A tryptophan, the only one in its chain, sits among charged and aliphatic side chains on a helix of UPF0175 protein APE_0276a. This archaeal protein is the target, and the binder is an antibody Fv.

Target sequence: MAGIGSRRIVIEVPEGLRVPPGELEKRLRIELALRLYEKGIASLGQARKIAGLSKWDFLELLAREGIPLHYSEEELKEDLEVAKKLAEK

Starting Fv: VH: EVKLVESGGGLVKPGGSLKLSCAASGFTFKTYRMSWIRQTPEKRLEWVATIGPEEFLKYYPDSVKGRFTISKDNARNTLYLQMSSLRSGDTALYYCTRFPSIFTNEAVWGQGTTVTVSS VL: DVLMTQTPLSLPVSLGDQASISCRSSQSLPKYQGDYYLEWYLQKPGQSPKLLIYKASNRASGVPDRFSGSGSGTDFTLKISRVEAEDLGVYYCFQYDDSSLTFGSGTKLEIK

Structure prediction before any mutation:
Amino acid sequence: MAGIGSRRIVIEVPEGLRVPPGELEKRLRIELALRLYEKGIASLGQARKIAGLSKWDFLELLAREGIPLHYSEEELKEDLEVAKKLAEK
Amino acid sequence: EVKLVESGGGLVKPGGSLKLSCAASGFTFKTYRMSWIRQTPEKRLEWVATIGPEEFLKYYPDSVKGRFTISKDNARNTLYLQMSSLRSGDTALYYCTRFPSIFTNEAVWGQGTTVTVSS
Amino acid sequence: DVLMTQTPLSLPVSLGDQASISCRSSQSLPKYQGDYYLEWYLQKPGQSPKLLIYKASNRASGVPDRFSGSGSGTDFTLKISRVEAEDLGVYYCFQYDDSSLTFGSGTKLEIK
Repeated sequence: MAGIGSRRIVIEVPEGLRVPPGELEKRLRIELALRLYEKGIASLGQARKIAGLSKWDFLELLAREGIPLHYSEEELKEDLEVAKKLAEK
Repeated sequence: EVKLVESGGGLVKPGGSLKLSCAASGFTFKTYRMSWIRQTPEKRLEWVATIGPEEFLKYYPDSVKGRFTISKDNARNTLYLQMSSLRSGDTALYYCTRFPSIFTNEAVWGQGTTVTVSS
Repeated sequence: DVLMTQTPLSLPVSLGDQASISCRSSQSLPKYQGDYYLEWYLQKPGQSPKLLIYKASNRASGVPDRFSGSGSGTDFTLKISRVEAEDLGVYYCFQYDDSSLTFGSGTKLEIK
């Protein structure tokens, strides 16, 4: 996919959050991605990029969280097939 | 204990059909993707199909697309592979698998079930 | 599809030797949360493949410290510091991404 611009945002968080120090960024990315996807603010592709996860890992995450897919079955199948064809070139 | 048990393999003529099953236990089956992997007589491991957590999320390599259908029954913890238009190149030991993912660092393979396509 | 090339195809050793197996991908593997989704498996005769290494460098549960994985980009390596008899068999590397799941061709570790 051609590069879409990105924005860099800096958010200060208080010390003492109940997250292991080496895992804070990963946890925040996941929580943000889930909420933005659930609210329809981010597409599946945008949300998984924010989370830093593969498409398959993000789909498992949504299933575990009970968040329904916004895509139809047909649209998701087509996205996976297009990605495969591009990788084959 | 996480366990996968395949069944349904056998001898079939070219052009024939066969349905494989995989009984899963010991984990929350409905939230994981599951895959079929086959091992050829030459000992190559080849991906055959993957199904996502939702039953409609199915993905195949070109070599089997249109001929094989992966499915699952989340209520019965069972994975399936419907094979049709079988060719001699489909002869293999078929494994049901759950690979490491965001929720597990374990790989689980069944014992495999043999499919032989021969005249 | 991503092709995975393993070398060597056969690796004869004496017990106690160090062994090194290479796996190269046809294109740079993606990273997710800083990790490559590349795994190493050992298959002994009559058995299913068993996971040794996940995310390129993490040992699976119960895998002895003599196994280590490393690499980045297109080049990945499995090392066995001192080969024991139980280590003999066929080793496969494995990668997966959004579009493909691909195994290397295998490396047979066997006694000279």

The tryptophan is W56, and the site around it runs from helical residues K55 to R64 into the flanking loops. Numbering is sequential along each chain, following no antibody scheme, and binder residues are labelled heavy-chain or light-chain. Every structure here is computed rather than measured, and every verdict on binding is a prediction from a modelled interface. Each mutant is built on the baseline, the best design up to that point.

## Mutant 1: heavy-chain P53W/Y59H

The predicted affinity of heavy-chain P53W/Y59H is compromised. In CDR-H2, the proline rests against target L59, E60 and A63; tryptophan keeps L59 and A63 but loses E60. The histidine only grazes target W56, where tyrosine packed, and light-chain D98 loses its salt bridge to target R48. The indole may be too bulky for a position so close to the helix.

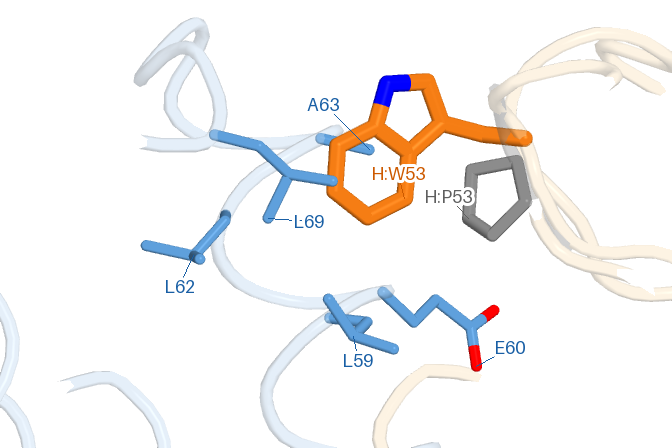
Heavy-chain P53W with target L59, E60 and A63, showing the old side chain in gray, the new in orange and the target's residues in blue. These views use one predicted model apiece and draw its polar contacts as dashes; some don't hold up in repeat predictions, and the text doesn't count them.

## Mutant 2: heavy-chain P53F/F56H

Set against the baseline, heavy-chain P53F/F56H is predicted to be a weaker binder. Phenylalanine retains only target A63 of the proline's partners, and histidine forms no lasting contact where the old ring met target L69 and E73. The pose shifts, and heavy-chain L57 leaves target L69 and L76. Both aromatic replacements of the proline thus accompany losses, though neither is tested alone.

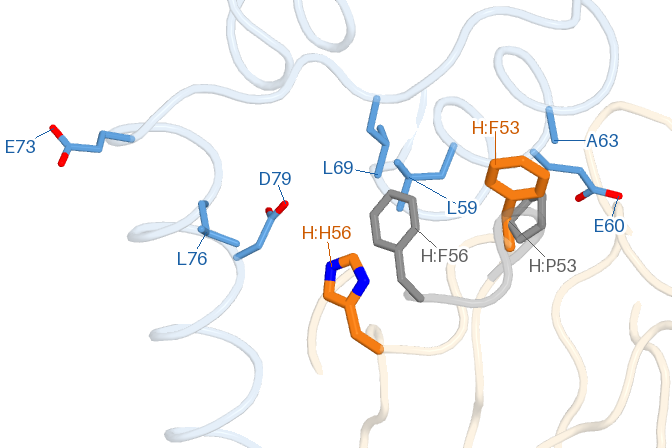
Heavy-chain P53F/F56H with target L59, E60, A63, L69 and E73.

## Mutant 3: heavy-chain G52K, light-chain Y32G

With heavy-chain G52K and light-chain Y32G, the modelled interface is likely far worse than the baseline's. No reliable pose emerges, so only the old contacts offer clues. The glycine lies at the fringe of target W56, perhaps with no room for lysine, while the CDR-L1 tyrosine covers target L53 and S54, which glycine could hardly do.

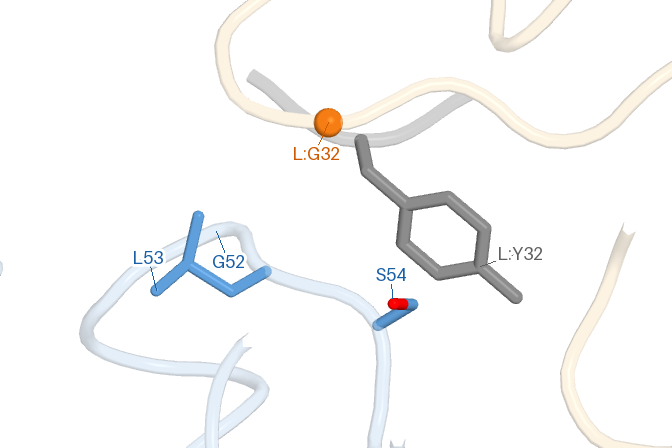
Light-chain Y32G with target G52, L53 and S54.

## Mutant 4: heavy-chain I102T, light-chain D97N/D98S

Combining heavy-chain I102T with light-chain D97N/D98S reduces predicted binding. In CDR-H3, threonine adds a hydrogen bond to target D57 but gives up the isoleucine's packing on L53. In CDR-L3, serine forfeits the aspartate's salt bridge to target R48 and hydrogen bonds to K55 and W56, while light-chain position 97 remains marginal. The pose shifts, and the new polar contacts apparently fail to repay these losses.

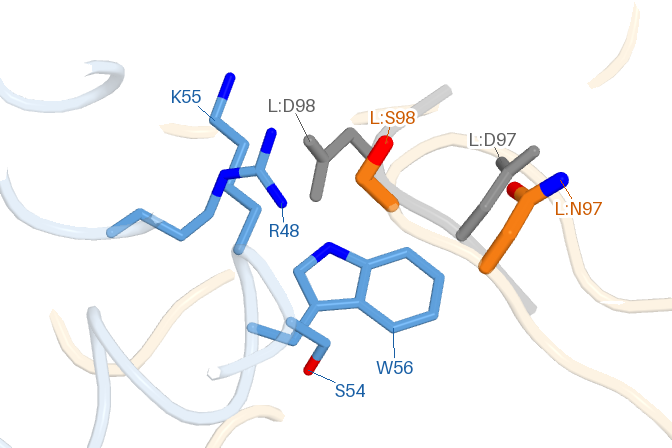
Light-chain D97N/D98S with target R48, K55 and W56.

## Mutant 5: heavy-chain E54D/L57I

For heavy-chain E54D/L57I, predicted affinity is improved. Aspartate lies against target L69 as glutamate did. Isoleucine keeps target L59 and L69 and exchanges L76 for W56, while heavy-chain Y59 gains a hydrogen bond to target K55. Branching nearer the backbone may suit this hydrophobic patch. Both substitutions pass into the baseline.

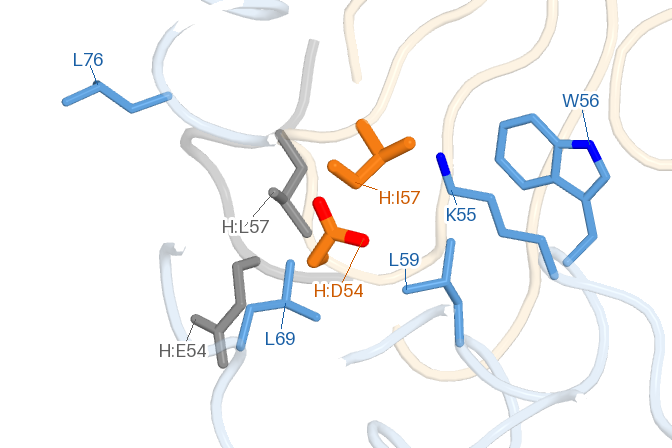
Heavy-chain E54D/L57I with target K55, W56, L59, L69 and L76.

## Mutant 6: heavy-chain D54E, light-chain Y96S

The mutant carrying heavy-chain D54E and light-chain Y96S is computed to bind about as well as the baseline. Either acid reaches target L69, and neither tyrosine nor serine holds a steady target contact. Since restoring glutamate has no evident cost, the preceding gain may owe more to the isoleucine, although the light-chain substitution clouds the comparison. The baseline stands.

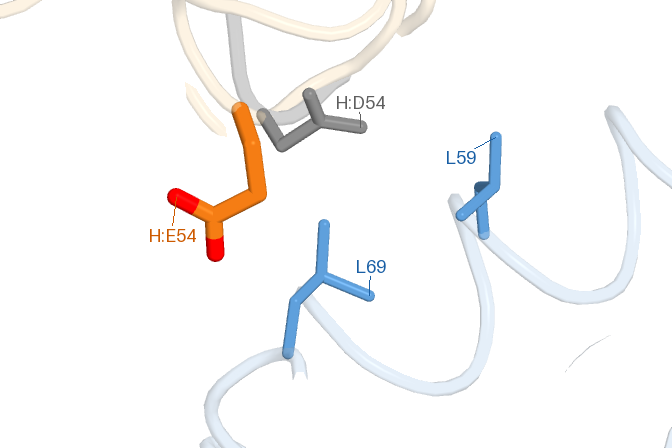
Heavy-chain D54E with target L59 and L69.

## Mutant 7: heavy-chain Y59R, light-chain Q33K/D98E

The modelled interface of heavy-chain Y59R with light-chain Q33K/D98E is likely on a par with the baseline's. Arginine stays on target W56 and pairs with E78, but replaces a hydrogen bond to K55 with a close approach of like charges. Lysine keeps the glutamine's bond to the target A51 backbone while losing K26 and L53. Glutamate preserves the bridge to target R48. Gains and losses may cancel, and nothing is carried forward.

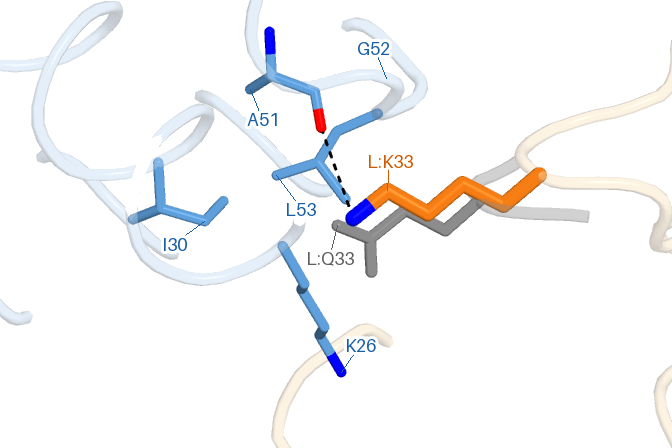
Light-chain Q33K with target K26, A51, G52 and L53.

## Mutant 8: heavy-chain F56I/I57M

Heavy-chain F56I/I57M makes little difference to predicted binding. The new isoleucine meets target L69, whereas phenylalanine in this baseline lies on Y71. Methionine holds target L59 and L69 but lets go of W56. The patch seems to accept several flexible or branched hydrophobic shapes, and the baseline is retained.

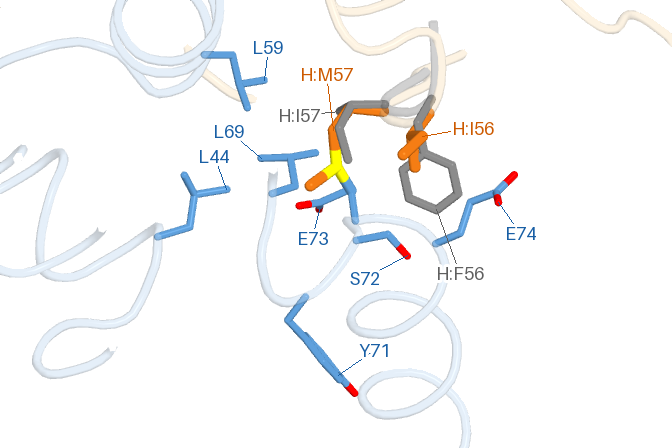
Heavy-chain F56I/I57M with target L59, L69 and Y71.

## Mutant 9: heavy-chain Y32N/Y59K

Predicted affinity is essentially unaltered by heavy-chain Y32N/Y59K. In CDR-H1, tyrosine and asparagine alike only brush target E60. Lysine loses its predecessor's hydrogen bond to target K55 but still packs on W56, plausibly through its methylene groups. That bond looks dispensable, and neither substitution is kept.

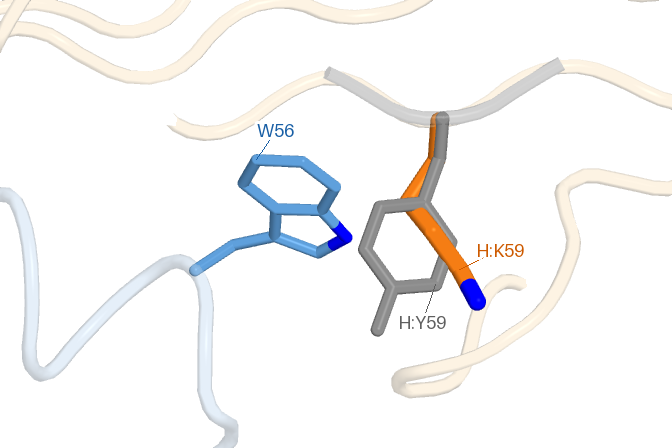
Heavy-chain Y59K with target W56, the old binder laid onto the new pose.

## Mutant 10: heavy-chain R33H

Compared with the baseline, heavy-chain R33H is predicted to be a stronger binder. Arginine in this CDR-H1 position packs on target W56 and forms salt bridges with D57 and E60. Histidine surrenders both bridges, yet keeps W56 and a backbone hydrogen bond with E60, adds another hydrogen bond to E60 and reaches L59. Light-chain L101 also settles against target W56, as heavy-chain I57 and Y59 withdraw from it.

This lone substitution shows that salt bridges need not be the best use of a position. A compact polar ring may fit better and cost less to desolvate than arginine. It joins the baseline.

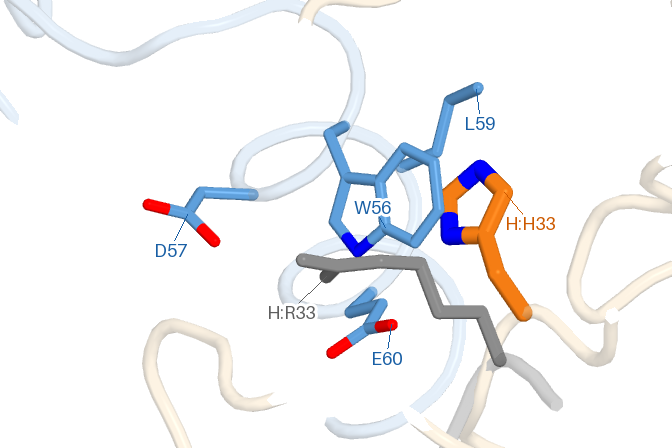
Heavy-chain R33H with target W56, D57, L59 and E60.

## Mutant 11: heavy-chain Y32K/H33Y/F103D

Heavy-chain Y32K/H33Y/F103D gives a modelled interface that is likely far worse than the baseline's. Lysine gains a salt bridge to target E60, but tyrosine loses the histidine's side-chain bond to E60 and its contact with L59. The CDR-H3 phenylalanine had covered target E60, L61 and R64; aspartate pairs with R64 but abandons L61 and brings negative charge beside E60. Repulsion and lost packing plausibly outweigh the new ion pairs.

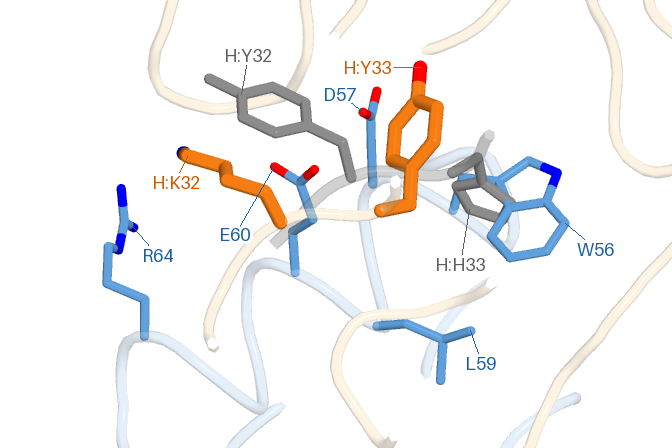
Heavy-chain Y32K/H33Y with target W56, L59, E60 and R64.

## Mutant 12: heavy-chain Y32F

Heavy-chain Y32F leaves predicted binding about where it was. Tyrosine skims target E60 and R64, and phenylalanine skims only E60. The hydroxyl appears to contribute little at this peripheral position, and the baseline keeps its tyrosine.

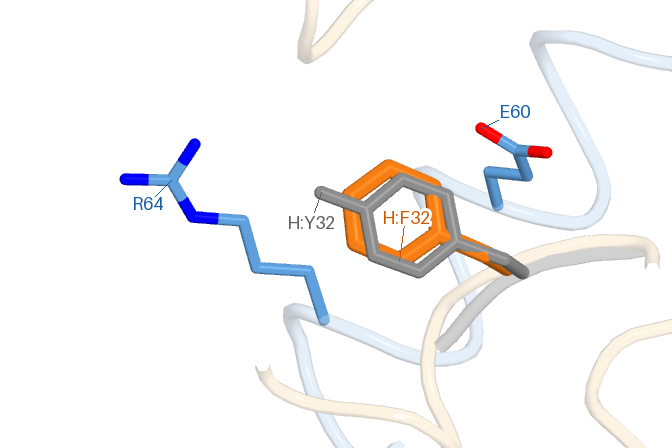
Heavy-chain Y32F with target E60 and R64.

## Mutant 13: heavy-chain T31I/Y32N, light-chain L101Y

For heavy-chain T31I/Y32N with light-chain L101Y, predicted affinity is compromised. Isoleucine extends the threonine's contact with target A63 to R64, and asparagine remains peripheral. The new tyrosine packs on target W56, as leucine did, and adds a hydrogen bond, but heavy-chain H33 loses target L59. Crowding around the tryptophan is possible, though the mostly enriched contacts do not readily explain the decline.

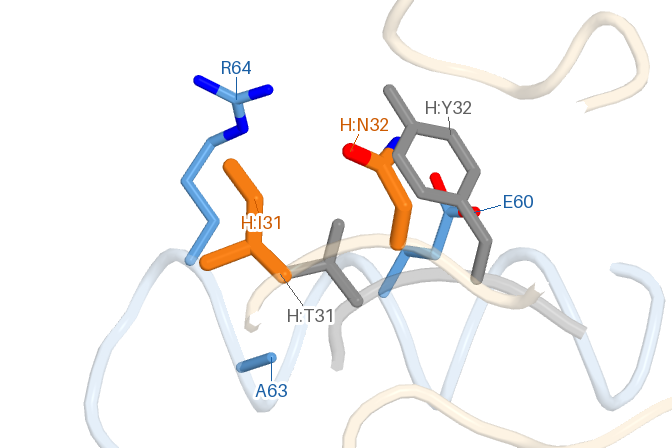
Heavy-chain T31I/Y32N with target E60, A63 and R64.

## Mutant 14: heavy-chain T50E/I57P

Heavy-chain T50E/I57P is expected to bind more weakly than the baseline. Glutamate lies against target W56 as threonine did, placing a charge where it may be poorly solvated. Proline keeps target L59 but trades L69 for E74. Heavy-chain D54 also loses target L69, and heavy-chain H33 loses target L59, suggesting a loosened grip on the leucine patch.

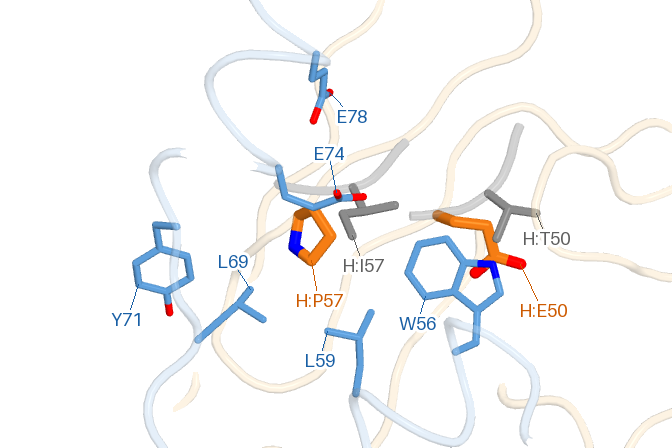
Heavy-chain T50E/I57P with target W56, L59, L69 and E74.

## Mutant 15: light-chain Q33Y/D97F

For light-chain Q33Y/D97F, the modelled interface is likely equivalent to the baseline's. Tyrosine keeps the glutamine's hydrogen bond to the target A51 backbone and spreads over K26, A51, G52 and L53. Phenylalanine finds no steady partner where aspartate grazed target W56, and light-chain D98 stops packing on target K55. The broader coverage brings no net benefit, so the baseline stands.

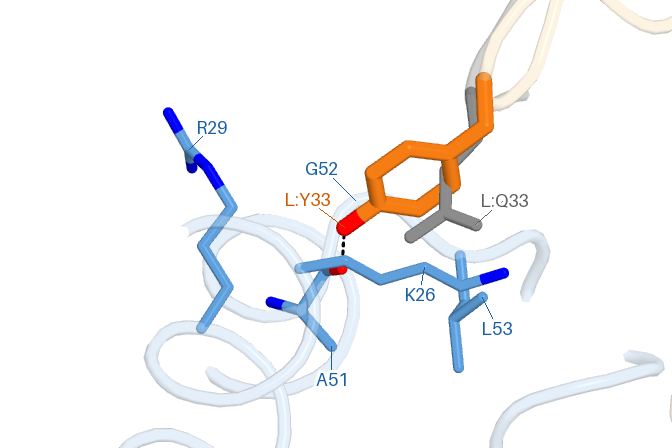
Light-chain Q33Y with target K26, A51, G52 and L53.

## Mutant 16: heavy-chain T31I/F103L, light-chain Y96K

Heavy-chain T31I/F103L together with light-chain Y96K enhances predicted binding. Isoleucine again adds target R64 to A63. Leucine keeps the phenylalanine's contacts with target E60 and R64, while neighbouring heavy-chain I102 takes over L61. Lysine packs on target W56, as tyrosine does in this baseline, and light-chain Q33 regains contacts with target G52 and L53.

Aliphatic side chains may nest well along the helix, but no substitution can claim the gain alone; heavy-chain T31I also appears in the weaker mutant 13. All three enter the baseline.

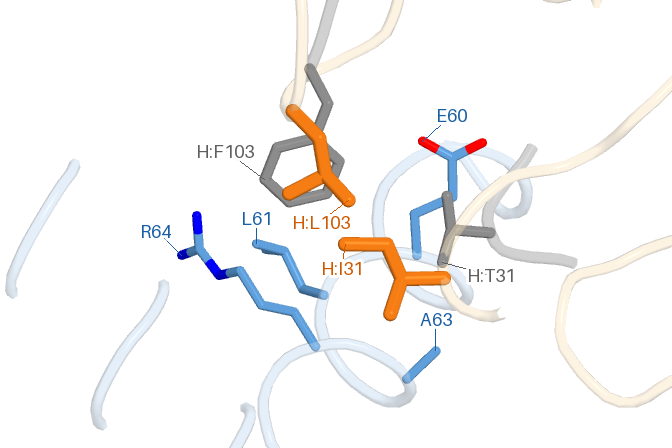
Heavy-chain T31I/F103L with target E60, L61, A63 and R64.

## Mutant 17: heavy-chain S35F

The predicted affinity of heavy-chain S35F is compromised. Serine scarcely reaches target W56, whereas phenylalanine packs against it. However, heavy-chain F99 loses its own contact with that tryptophan, and heavy-chain I57 leaves target L59. The added ring seems to displace existing packing in an already occupied space.

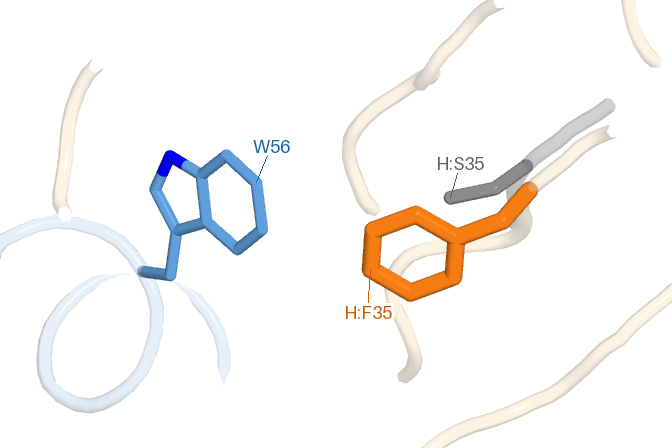
Heavy-chain S35F with target W56.

## What the target asks of a binder

The best design overall is mutant 16, which carries heavy-chain T31I/R33H/E54D/L57I/F103L and light-chain Y96K. Its interface is modelled with confidence, and it is predicted to bind far better than the starting Fv.

Final Fv: VH: EVKLVESGGGLVKPGGSLKLSCAASGFTFKIYHMSWIRQTPEKRLEWVATIGPDEFIKYYPDSVKGRFTISKDNARNTLYLQMSSLRSGDTALYYCTRFPSILTNEAVWGQGTTVTVSS VL: DVLMTQTPLSLPVSLGDQASISCRSSQSLPKYQGDYYLEWYLQKPGQSPKLLIYKASNRASGVPDRFSGSGSGTDFTLKISRVEAEDLGVYYCFQKDDSSLTFGSGTKLEIK

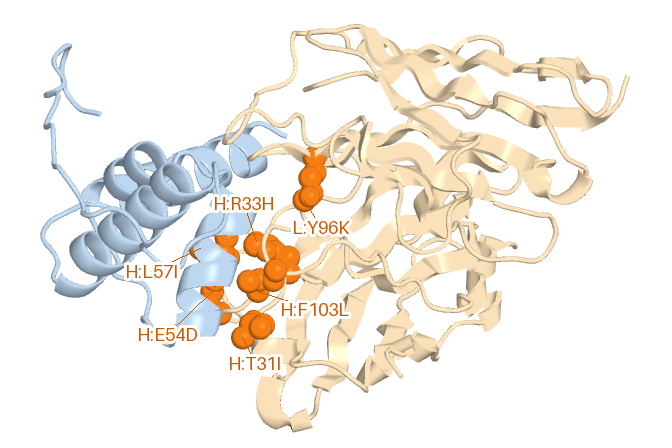
The final complex, with the target in pale blue, the binder in pale orange and side chains that differ from the start as orange spheres.

The predictions favor enclosing target W56 without crowding it, using heavy-chain H33, T50 and F99 and light-chain K96 and L101. Histidine at heavy-chain 33 has the clearest individual support, combining packing with hydrogen bonds to target E60, which heavy-chain S101 also bonds.

Along the helix and adjoining loops, they favor compact hydrophobic residues: heavy-chain P53 and I57 over target L59, with I57 reaching L69, heavy-chain I102 on target L53 and L61, and heavy-chain I31 and L103 near target R64. The favored designs also retain light-chain Y32 on target L53 and S54, light-chain Y37 bonded to target D57, and an acid at light-chain 98 facing target R48. Heavy-chain 32 and light-chain 33 appear more tolerant.

Phenylalanine at heavy-chain 35 is disfavored on its own. On the less direct evidence of combined substitutions, the predictions also argue against aromatics at heavy-chain 53, proline at heavy-chain 57, charge at heavy-chain 50 or 52, and an acid at heavy-chain 103. Throughout, they favor close fit over extra bulk or additional salt bridges.